The target is a bacterial reactive intermediate/imine deaminase, or possibly one domain of it.

Target sequence: MNLNKKIIKTDKAPLPIGSYNQGVVANGFIFTAGQIAIDSATGKLVEGSFKDRVEQVFNNLENILKAGGSDLSRVVKFTVFLTDISRYAEVNEVFNYRLAEDSAPARSLLEASNLPAGTDVEIECVAVINE

Starting binder: GERRKPRVFEVEIYDADDDDEPATIAIQMEDENGNLDEVTFPVENFRKFLEQFDLEFLEQLYERLKKSDDDNEFYEELLEEIEEAIEERRRR

In silico complex, binder last:
């Protein structure tokens, strides 16, 4: 079996520290690694409001998607990890204005005990590649 | 399209395998636009989740959970928490 797999790397999102990739393209889809709210320019987690961190995660995902030939409008699935389910409505507020209303993707949202670097939100996604 | 009321499709509770892990709840639901969401979190955080919803959603969640034929002890406690949240909303 030939597996056509394209590795995506961009310095506009946090660079991986381990043996993983920011994103992988296969069979017309791009799959991202989970993103936390690290600003690639500073290398640090965004401090401030929870929604500021969700925004940074979206920016990181968007940059990876663009580097892989996609964009947020083509996402078909999000997976959201929170450390506190009381933030559910705040996550939805950011999703609502970052994504088109009539083409919202499927979503799974889970409360996790801990996330990398002690952050409070991590998001990954799958999107269709642009033709 | 016309605004739709959120809908709860399924509620499942997963008991912990040992005393050190919390039981979890998974809720499959549909938002006002018909988009699907699956939300999963530890049952001890159920009250925090409920605080984010209006009376109509709470009533749907109650009815879905009440119709479960599972005699799981968490179901009874969760129903009581939903009843309290409903009562709070009706007092607002």
């Amino acid at each position: 079996m030939n597996l056509n797999k394209k590795i995506i790397k961009t310095d506009k999102a946090p660079l991986p520290i381990g043996s993983y990739n920011q994103g992988v393209v296969a069979n017309g889809f791009i799959f991202t690694a989970g993103q936390i709210a690290i600003d690639s320019a500073t290398g640090k987690l965004v401090e401030g409001s929870f929604k500021d961190r969700v925004e940074q995660v979206f920016n990181n995902l968007e940059n990876i998607l663009k580097a892989g030939g996609s964009d947020l409008s083509r996402v078909v699935k999000f997976t959201v990890f929170l450390t506190d389910i009381s933030r559910y409505a705040e996550v939805n507020e950011v999703f609502n204005y970052r994504l088109a209303e009539d083409s919202a993707p499927a979503r799974s949202l889970l409360e996790a005990s801990n996330l990398p670097a002690g952050t409070d939100v991590e998001i990954e996604c799958v999107a269709v590649i642009n033709e | 399209g016309e605004r739709r009321k959120p809908r709860v499709f399924e509620v499942e509770i997963y008991d912990a395998d040992d005393d050190d892990e919390p039981a979890t709840i998974a809720i499959q639901m549909e938002d006002e636009n018909g988009n699907l969401d699956e939300v999963t979190f530890p049952v001890e955080n159920f009250r925090k989740f409920l605080e984010q919803f209006d009376l109509e959603f709470l009533e749907q969640l109650y009815e879905r959970l009440k119709k479960s034929d599972d005699d799981n002890e968490f179901y009874e406690e969760l129903l009581e928490e939903i009843e309290e949240a409903i009562e709070e909303r009706r007092r607002r």

Every structure and outcome here is computed, and none has been checked by experiment.

Q: What happens when the starting binder takes aspartate in place of Glu38 and histidine in place of Lys48?

A: The design ranks far lower, and the start remains the baseline. Glu38, in the binder's third strand, makes backbone hydrogen bonds with the target's Arg107 and Leu109. Lys48, in the first helix, forms a salt bridge with the target's Asp84 and rests against Ser86. The variant has no reliable predicted pose, so its contacts cannot be read. Shorter, mostly neutral histidine might forfeit the salt bridge, but either swap could be responsible.

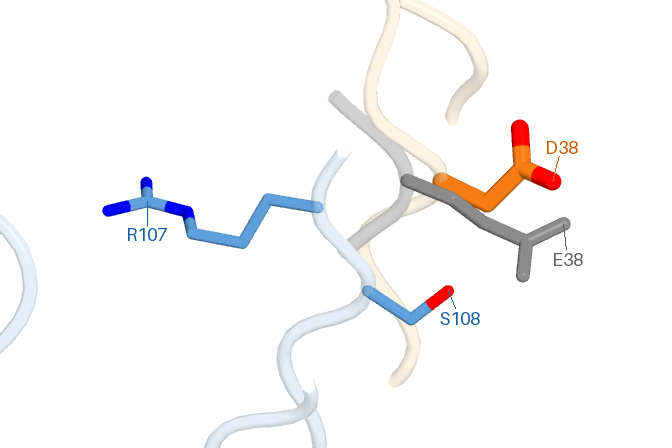
Aspartate replaces Glu38 near the target's Arg107 and Ser108, with the variant laid onto the earlier pose, the old side chain gray, the new orange and target residues blue. Only one of the repeated predictions is pictured each time, with dashes for its possible hydrogen bonds; a bond that most other predictions lack is treated as absent in the text.

Q: How does arginine do in place of Gln52?

A: It underperforms in silico. From the binder's first helix, Gln52 hydrogen-bonds to the target backbone at Ile85, Tyr88 and Ala89, and lies against Ser86, Tyr88 and Ala89. Arginine only touches Ala89. Glutamine's amide can both donate and accept hydrogen bonds, and it seems to fit this helical backbone as the longer, charged arginine cannot.

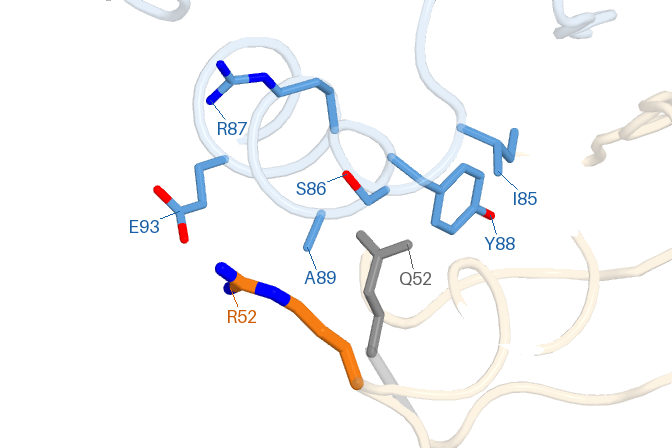
Arginine replaces Gln52 beside the target's Ile85, Ser86, Tyr88 and Ala89.

Q: What about threonine in place of Glu38?

A: The ranking holds steady, and the baseline stays. Threonine keeps the hydrogen bonds to the target's Arg107 and Leu109. These join backbone to backbone, strand against strand, which probably explains why glutamate's side chain is dispensable.

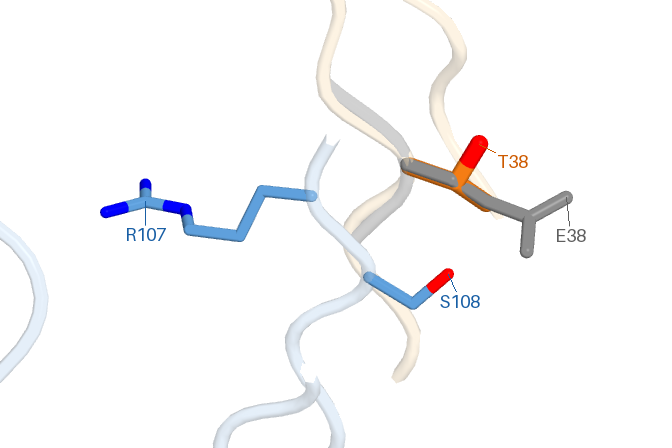
Threonine replaces Glu38 near the target's Arg107 and Ser108.

Q: Suppose tyrosine goes in place of Asn35?

A: It ranks about level with the baseline and is not kept. Asn35, in the binder's third strand, just grazes the target's Ala104, whereas the ring lies against Phe95, Leu99, Ala104, Pro105 and Arg107. An aromatic group suits this largely nonpolar patch, and the contacts do not explain why it brings no gain.

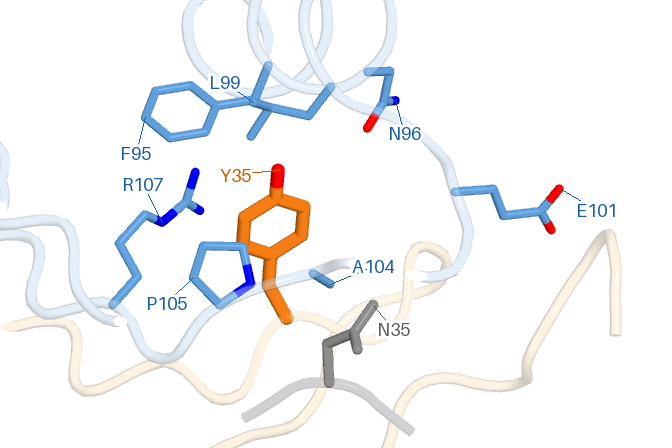
Tyrosine replaces Asn35 among the target's Phe95, Leu99, Ala104, Pro105 and Arg107.

Q: How does the binder fare with leucine in place of Asn33?

A: Much as before, so asparagine stays. This loop residue has no lasting contact with the target, and leucine reaches the target's Asn96. A nonpolar side chain against a polar amide presumably adds little.

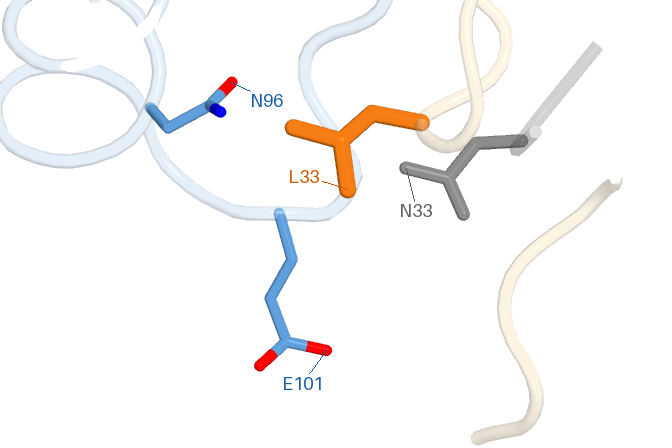
Leucine replaces Asn33 near the target's Asn96 and Glu101.

Q: And glutamate in place of Asp70?

A: The ranking is essentially unchanged, and the swap is dropped. Both residues carry the same charge, and neither engages the target from this binder loop.

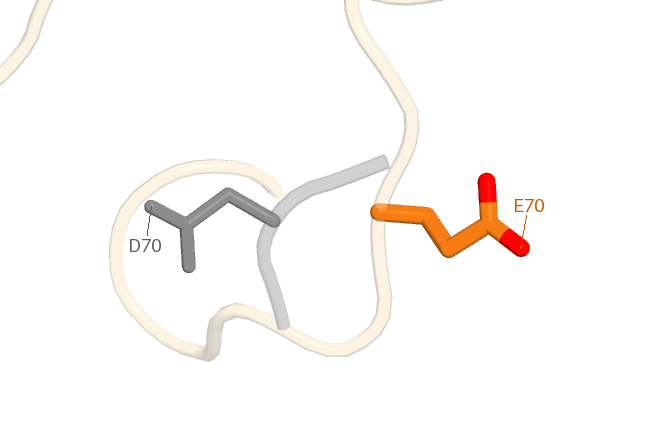
Glutamate replaces Asp70, with no target residue near enough to be drawn.

Q: What comes of serine in place of Asn33, with phenylalanine in place of Val39?

A: The pair ranks lower. Serine gains a hydrogen bond to the target's Asn96, and phenylalanine, in the third strand, adds the target's Leu109 to valine's contact with Tyr88. Despite further gains nearby, the binder's Phe49 loses touch with Tyr88. The larger ring may crowd that spot, though this trial cannot separate the swaps.

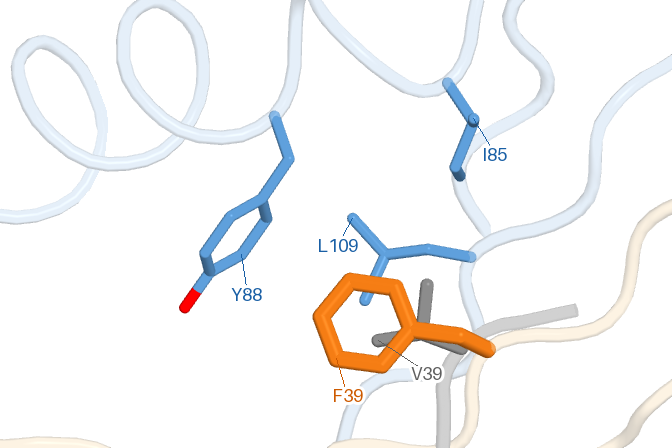
Phenylalanine replaces Val39 by the target's Ile85, Tyr88 and Leu109.

Q: What if glutamate goes in place of Met29 and tryptophan in place of Asn35?

A: Together they rank on a par with the baseline, and neither is kept. Position 29, in the binder's second strand, only brushes the target's Tyr88 either way. Tryptophan covers the target's Phe95, Leu99, Ala104 and Pro105 and hydrogen-bonds to the backbone of Glu101. As with tyrosine, filling this patch yields no evident reward, although the companion swap could mask one.

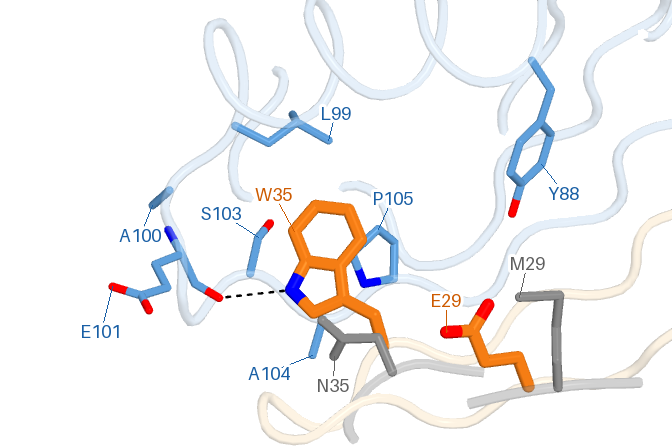
Tryptophan replaces Asn35 and glutamate replaces Met29, with the target's Tyr88, Leu99, Glu101, Ala104 and Pro105 nearby.

Q: What does asparagine do in place of Asp31?

A: It outperforms the start in silico and becomes the baseline. Asp31, in the second strand, has no stable target contact, while asparagine lightly touches the target's Tyr88, Asn92 and Arg107. The binder's Asn33 also gains a hydrogen bond to the backbone of Asn92. Removing the charge while keeping the shape may let the adjoining loop settle against the target.

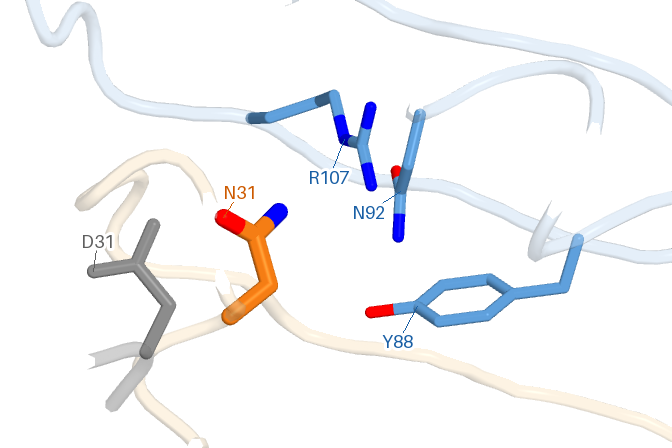
Asparagine replaces Asp31 near the target's Tyr88, Asn92 and Arg107.

Q: With Asn31 present, how does glutamate do in place of Asp37?

A: This design ranks higher and takes over as the baseline. Asp37, in the third strand, hydrogen-bonds to the target's Tyr88 and lies against Arg107, forming a salt bridge with it. Glutamate keeps all of that and also packs against Tyr88. Its extra methylene plausibly supplies nonpolar contact while leaving the charge within reach of both partners.

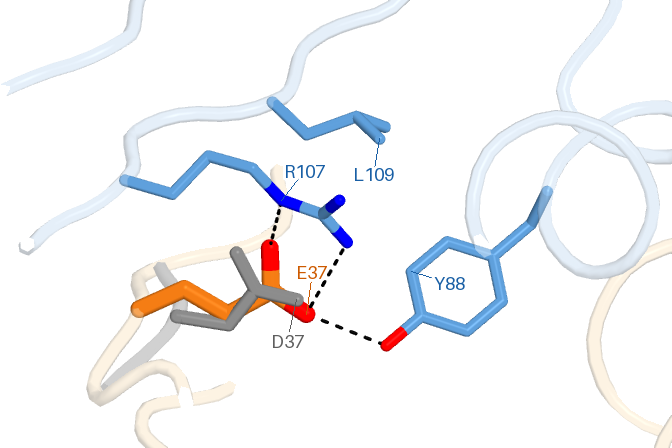
Glutamate replaces Asp37 beside the target's Tyr88, Arg107 and Leu109.

Q: What follows from tryptophan in place of Glu32 and arginine in place of Glu38?

A: The variant underperforms the baseline in silico. Glu32, in a binder loop, touches the target's Asn92, and tryptophan extends that to Tyr88 and Ala89. Arginine preserves the backbone bonds of position 38. The contacts offer no clear cause, though a positive charge near the target's Arg107 or the bulk of tryptophan could be costly.

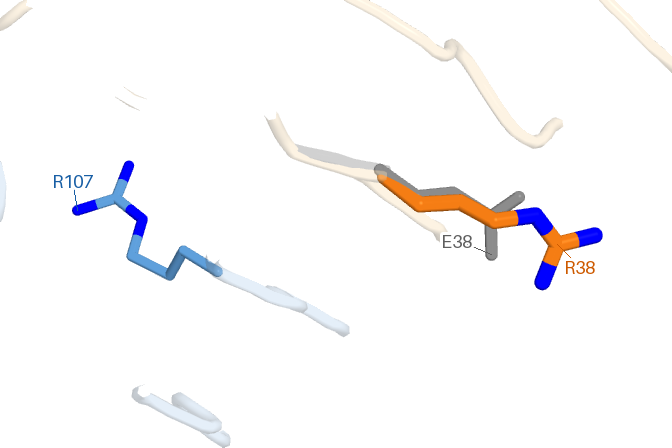
Arginine replaces Glu38 next to the target's Arg107.

Q: How about aspartate in place of Glu32?

A: It ranks neither higher nor lower, and glutamate stays. The shorter acid hardly reaches the target's Asn92, which suggests that this contact counts for little.

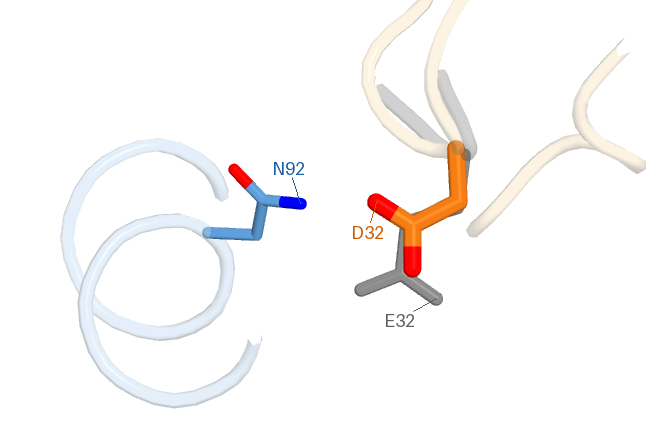
Aspartate replaces Glu32 near the target's Asn92.

Q: What happens with serine in place of Gly1 and glycine in place of Asn31?

A: The design ranks below the baseline. At the binder's tip, serine turns a faint contact with the target's Glu101 into a hydrogen bond. Glycine gives up the light contacts of Asn31, and the binder's Asn33 and Asn35 lose their hydrogen bonds to the target backbone at Asn92 and Pro105. Flexible glycine may loosen this region, but the swaps are not tested apart.

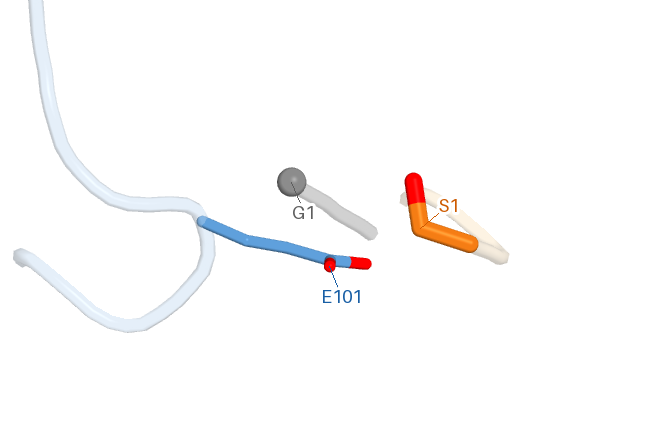
Serine replaces Gly1 near the target's Glu101, with the old binder laid onto the new pose.

Q: Where do leucine in place of Phe41 and tyrosine in place of Gln52 leave the design?

A: Lower in the ranking. Leucine, in the third strand, touches the target's Ile85 as phenylalanine does. Tyrosine lies against the target's Tyr88 and Ala89 but makes none of glutamine's hydrogen bonds to the backbone. Arginine loses the same bonds, so position 52 is the likelier cause, though leucine may contribute.

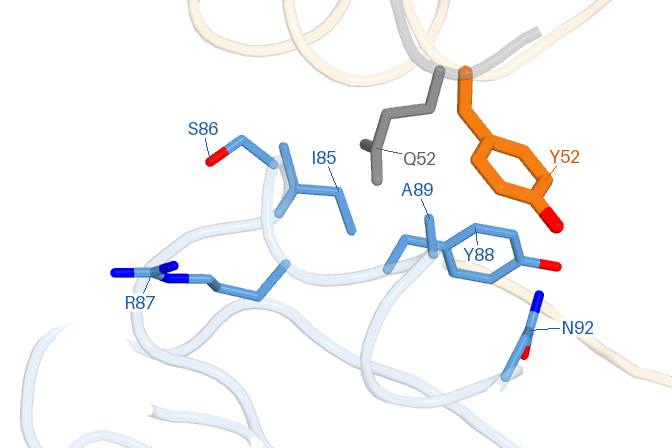
Tyrosine replaces Gln52 beside the target's Ile85, Ser86, Tyr88 and Ala89.

Q: How does histidine fare in place of Asn31?

A: In silico, it underperforms. The ring skims only the target's Tyr88, and the binder's Asn33 loses both its bond to the Asn92 backbone and its contact with the target's Asn96. A bulkier residue at 31 appears to disturb the neighboring loop.

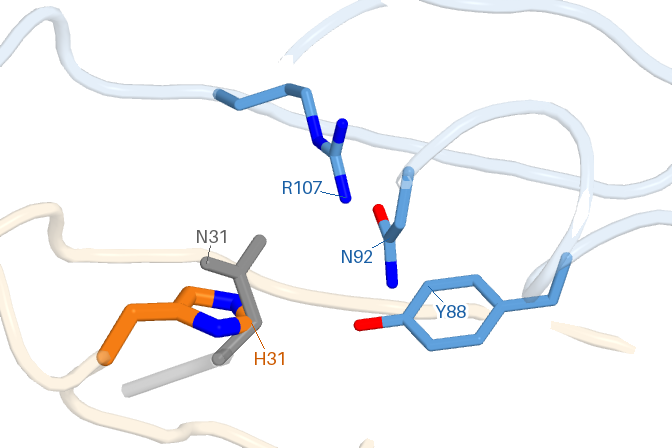
Histidine replaces Asn31 near the target's Tyr88, Asn92 and Arg107.

Q: What about arginine in place of Asn45?

A: It ranks lower. Asn45, in a binder loop, hydrogen-bonds to the target's Glu111. Arginine forms salt bridges with both Glu111 and the target's Asp84, but the binder's Lys48 loses its own bridge to Asp84. The two positive side chains may be competing for one partner.

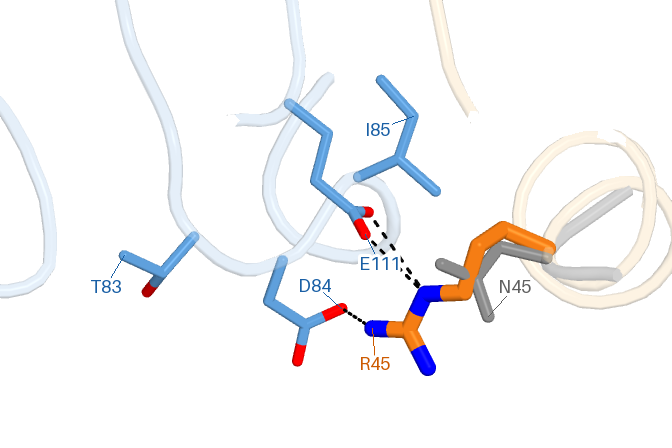
Arginine replaces Asn45 between the target's Asp84 and Glu111.

Q: What comes of lysine in place of Glu2, with valine in place of Ile25?

A: The pair outperforms the baseline in silico, and both swaps carry forward. Glu2 puts a negative charge near the target's Glu101. Lysine removes that repulsion and makes a hydrogen bond to Glu101 involving backbone atoms. Position 25, in the second strand, stays clear of the target, so lysine is the likelier contributor, though an effect of valine on the fold cannot be excluded.

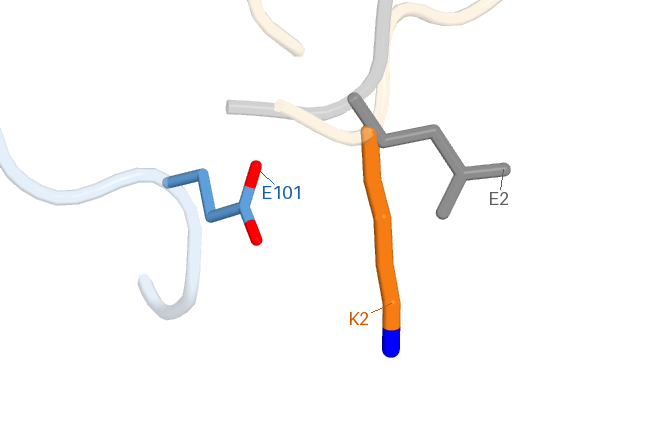
Lysine replaces Glu2 near the target's Glu101.

Q: And glutamine in place of Asn31?

A: The design ranks far lower, and asparagine stays. Glutamine makes the same light contacts with the target's Tyr88, Asn92 and Arg107, yet the binder's Asn33 again lets go of Asn92 and Asn96. One extra methylene may be enough to displace the loop, although the contacts do not account for so large a drop.

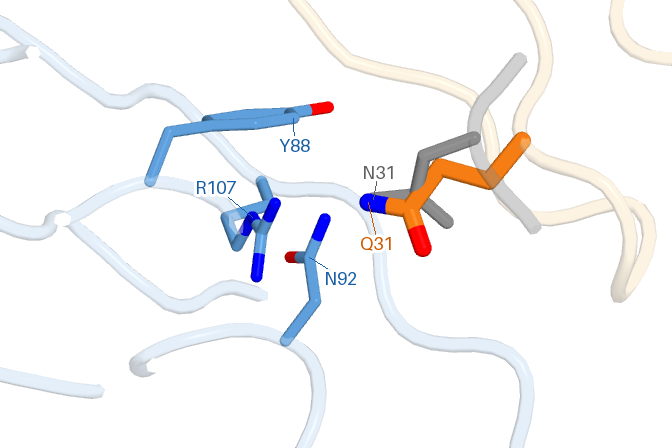
Glutamine replaces Asn31 near the target's Tyr88, Asn92 and Arg107.

The best design carries Lys2, Val25, Asn31 and Glu37. It ranks far higher than the start, and its interface is predicted with confidence.

Final binder: GKRRKPRVFEVEIYDADDDDEPATVAIQMENENGNLEEVTFPVENFRKFLEQFDLEFLEQLYERLKKSDDDNEFYEELLEEIEEAIEERRRR

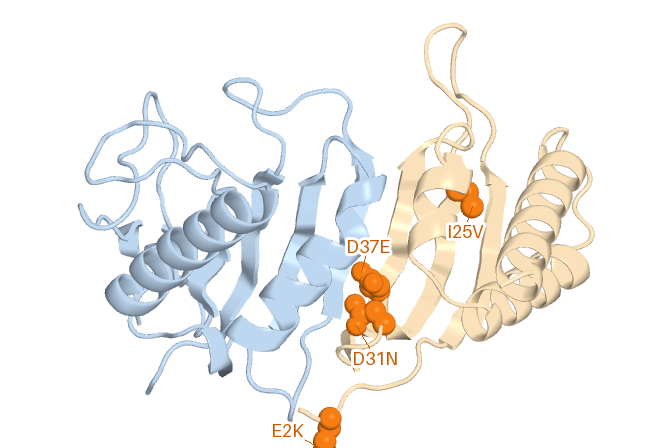
The whole final complex shows the target in pale blue and the binder in pale orange, with side chains that differ from the start as orange spheres.

The predictions favor a binder whose residues 36, 38 and 40 pair through their backbone with the target's strand at Arg107, Leu109 and Glu111. The target's Tyr88 and Ile85 are covered by the binder's nonpolar Val39, Phe41, Phe49 and Phe53. Around these, the preferred residues are glutamate at 37 for the target's Tyr88 and Arg107, glutamine at 52 for its helical backbone, and asparagine at 45 for Glu111, with Lys48 left paired to Asp84. Position 31 does best with the small neutral amide of asparagine, apparently by helping the binder's Asn33 reach the target's Asn92. Near the target's Glu101, lysine at 2 looks preferable to an acid.

The same predictions argue against other residues at 31, against trading the hydrogen bonds of Gln52 for bulk, and against arginine at 45. Extra contact alone is a poor guide, since large rings at 35 cover more of the target without ranking higher.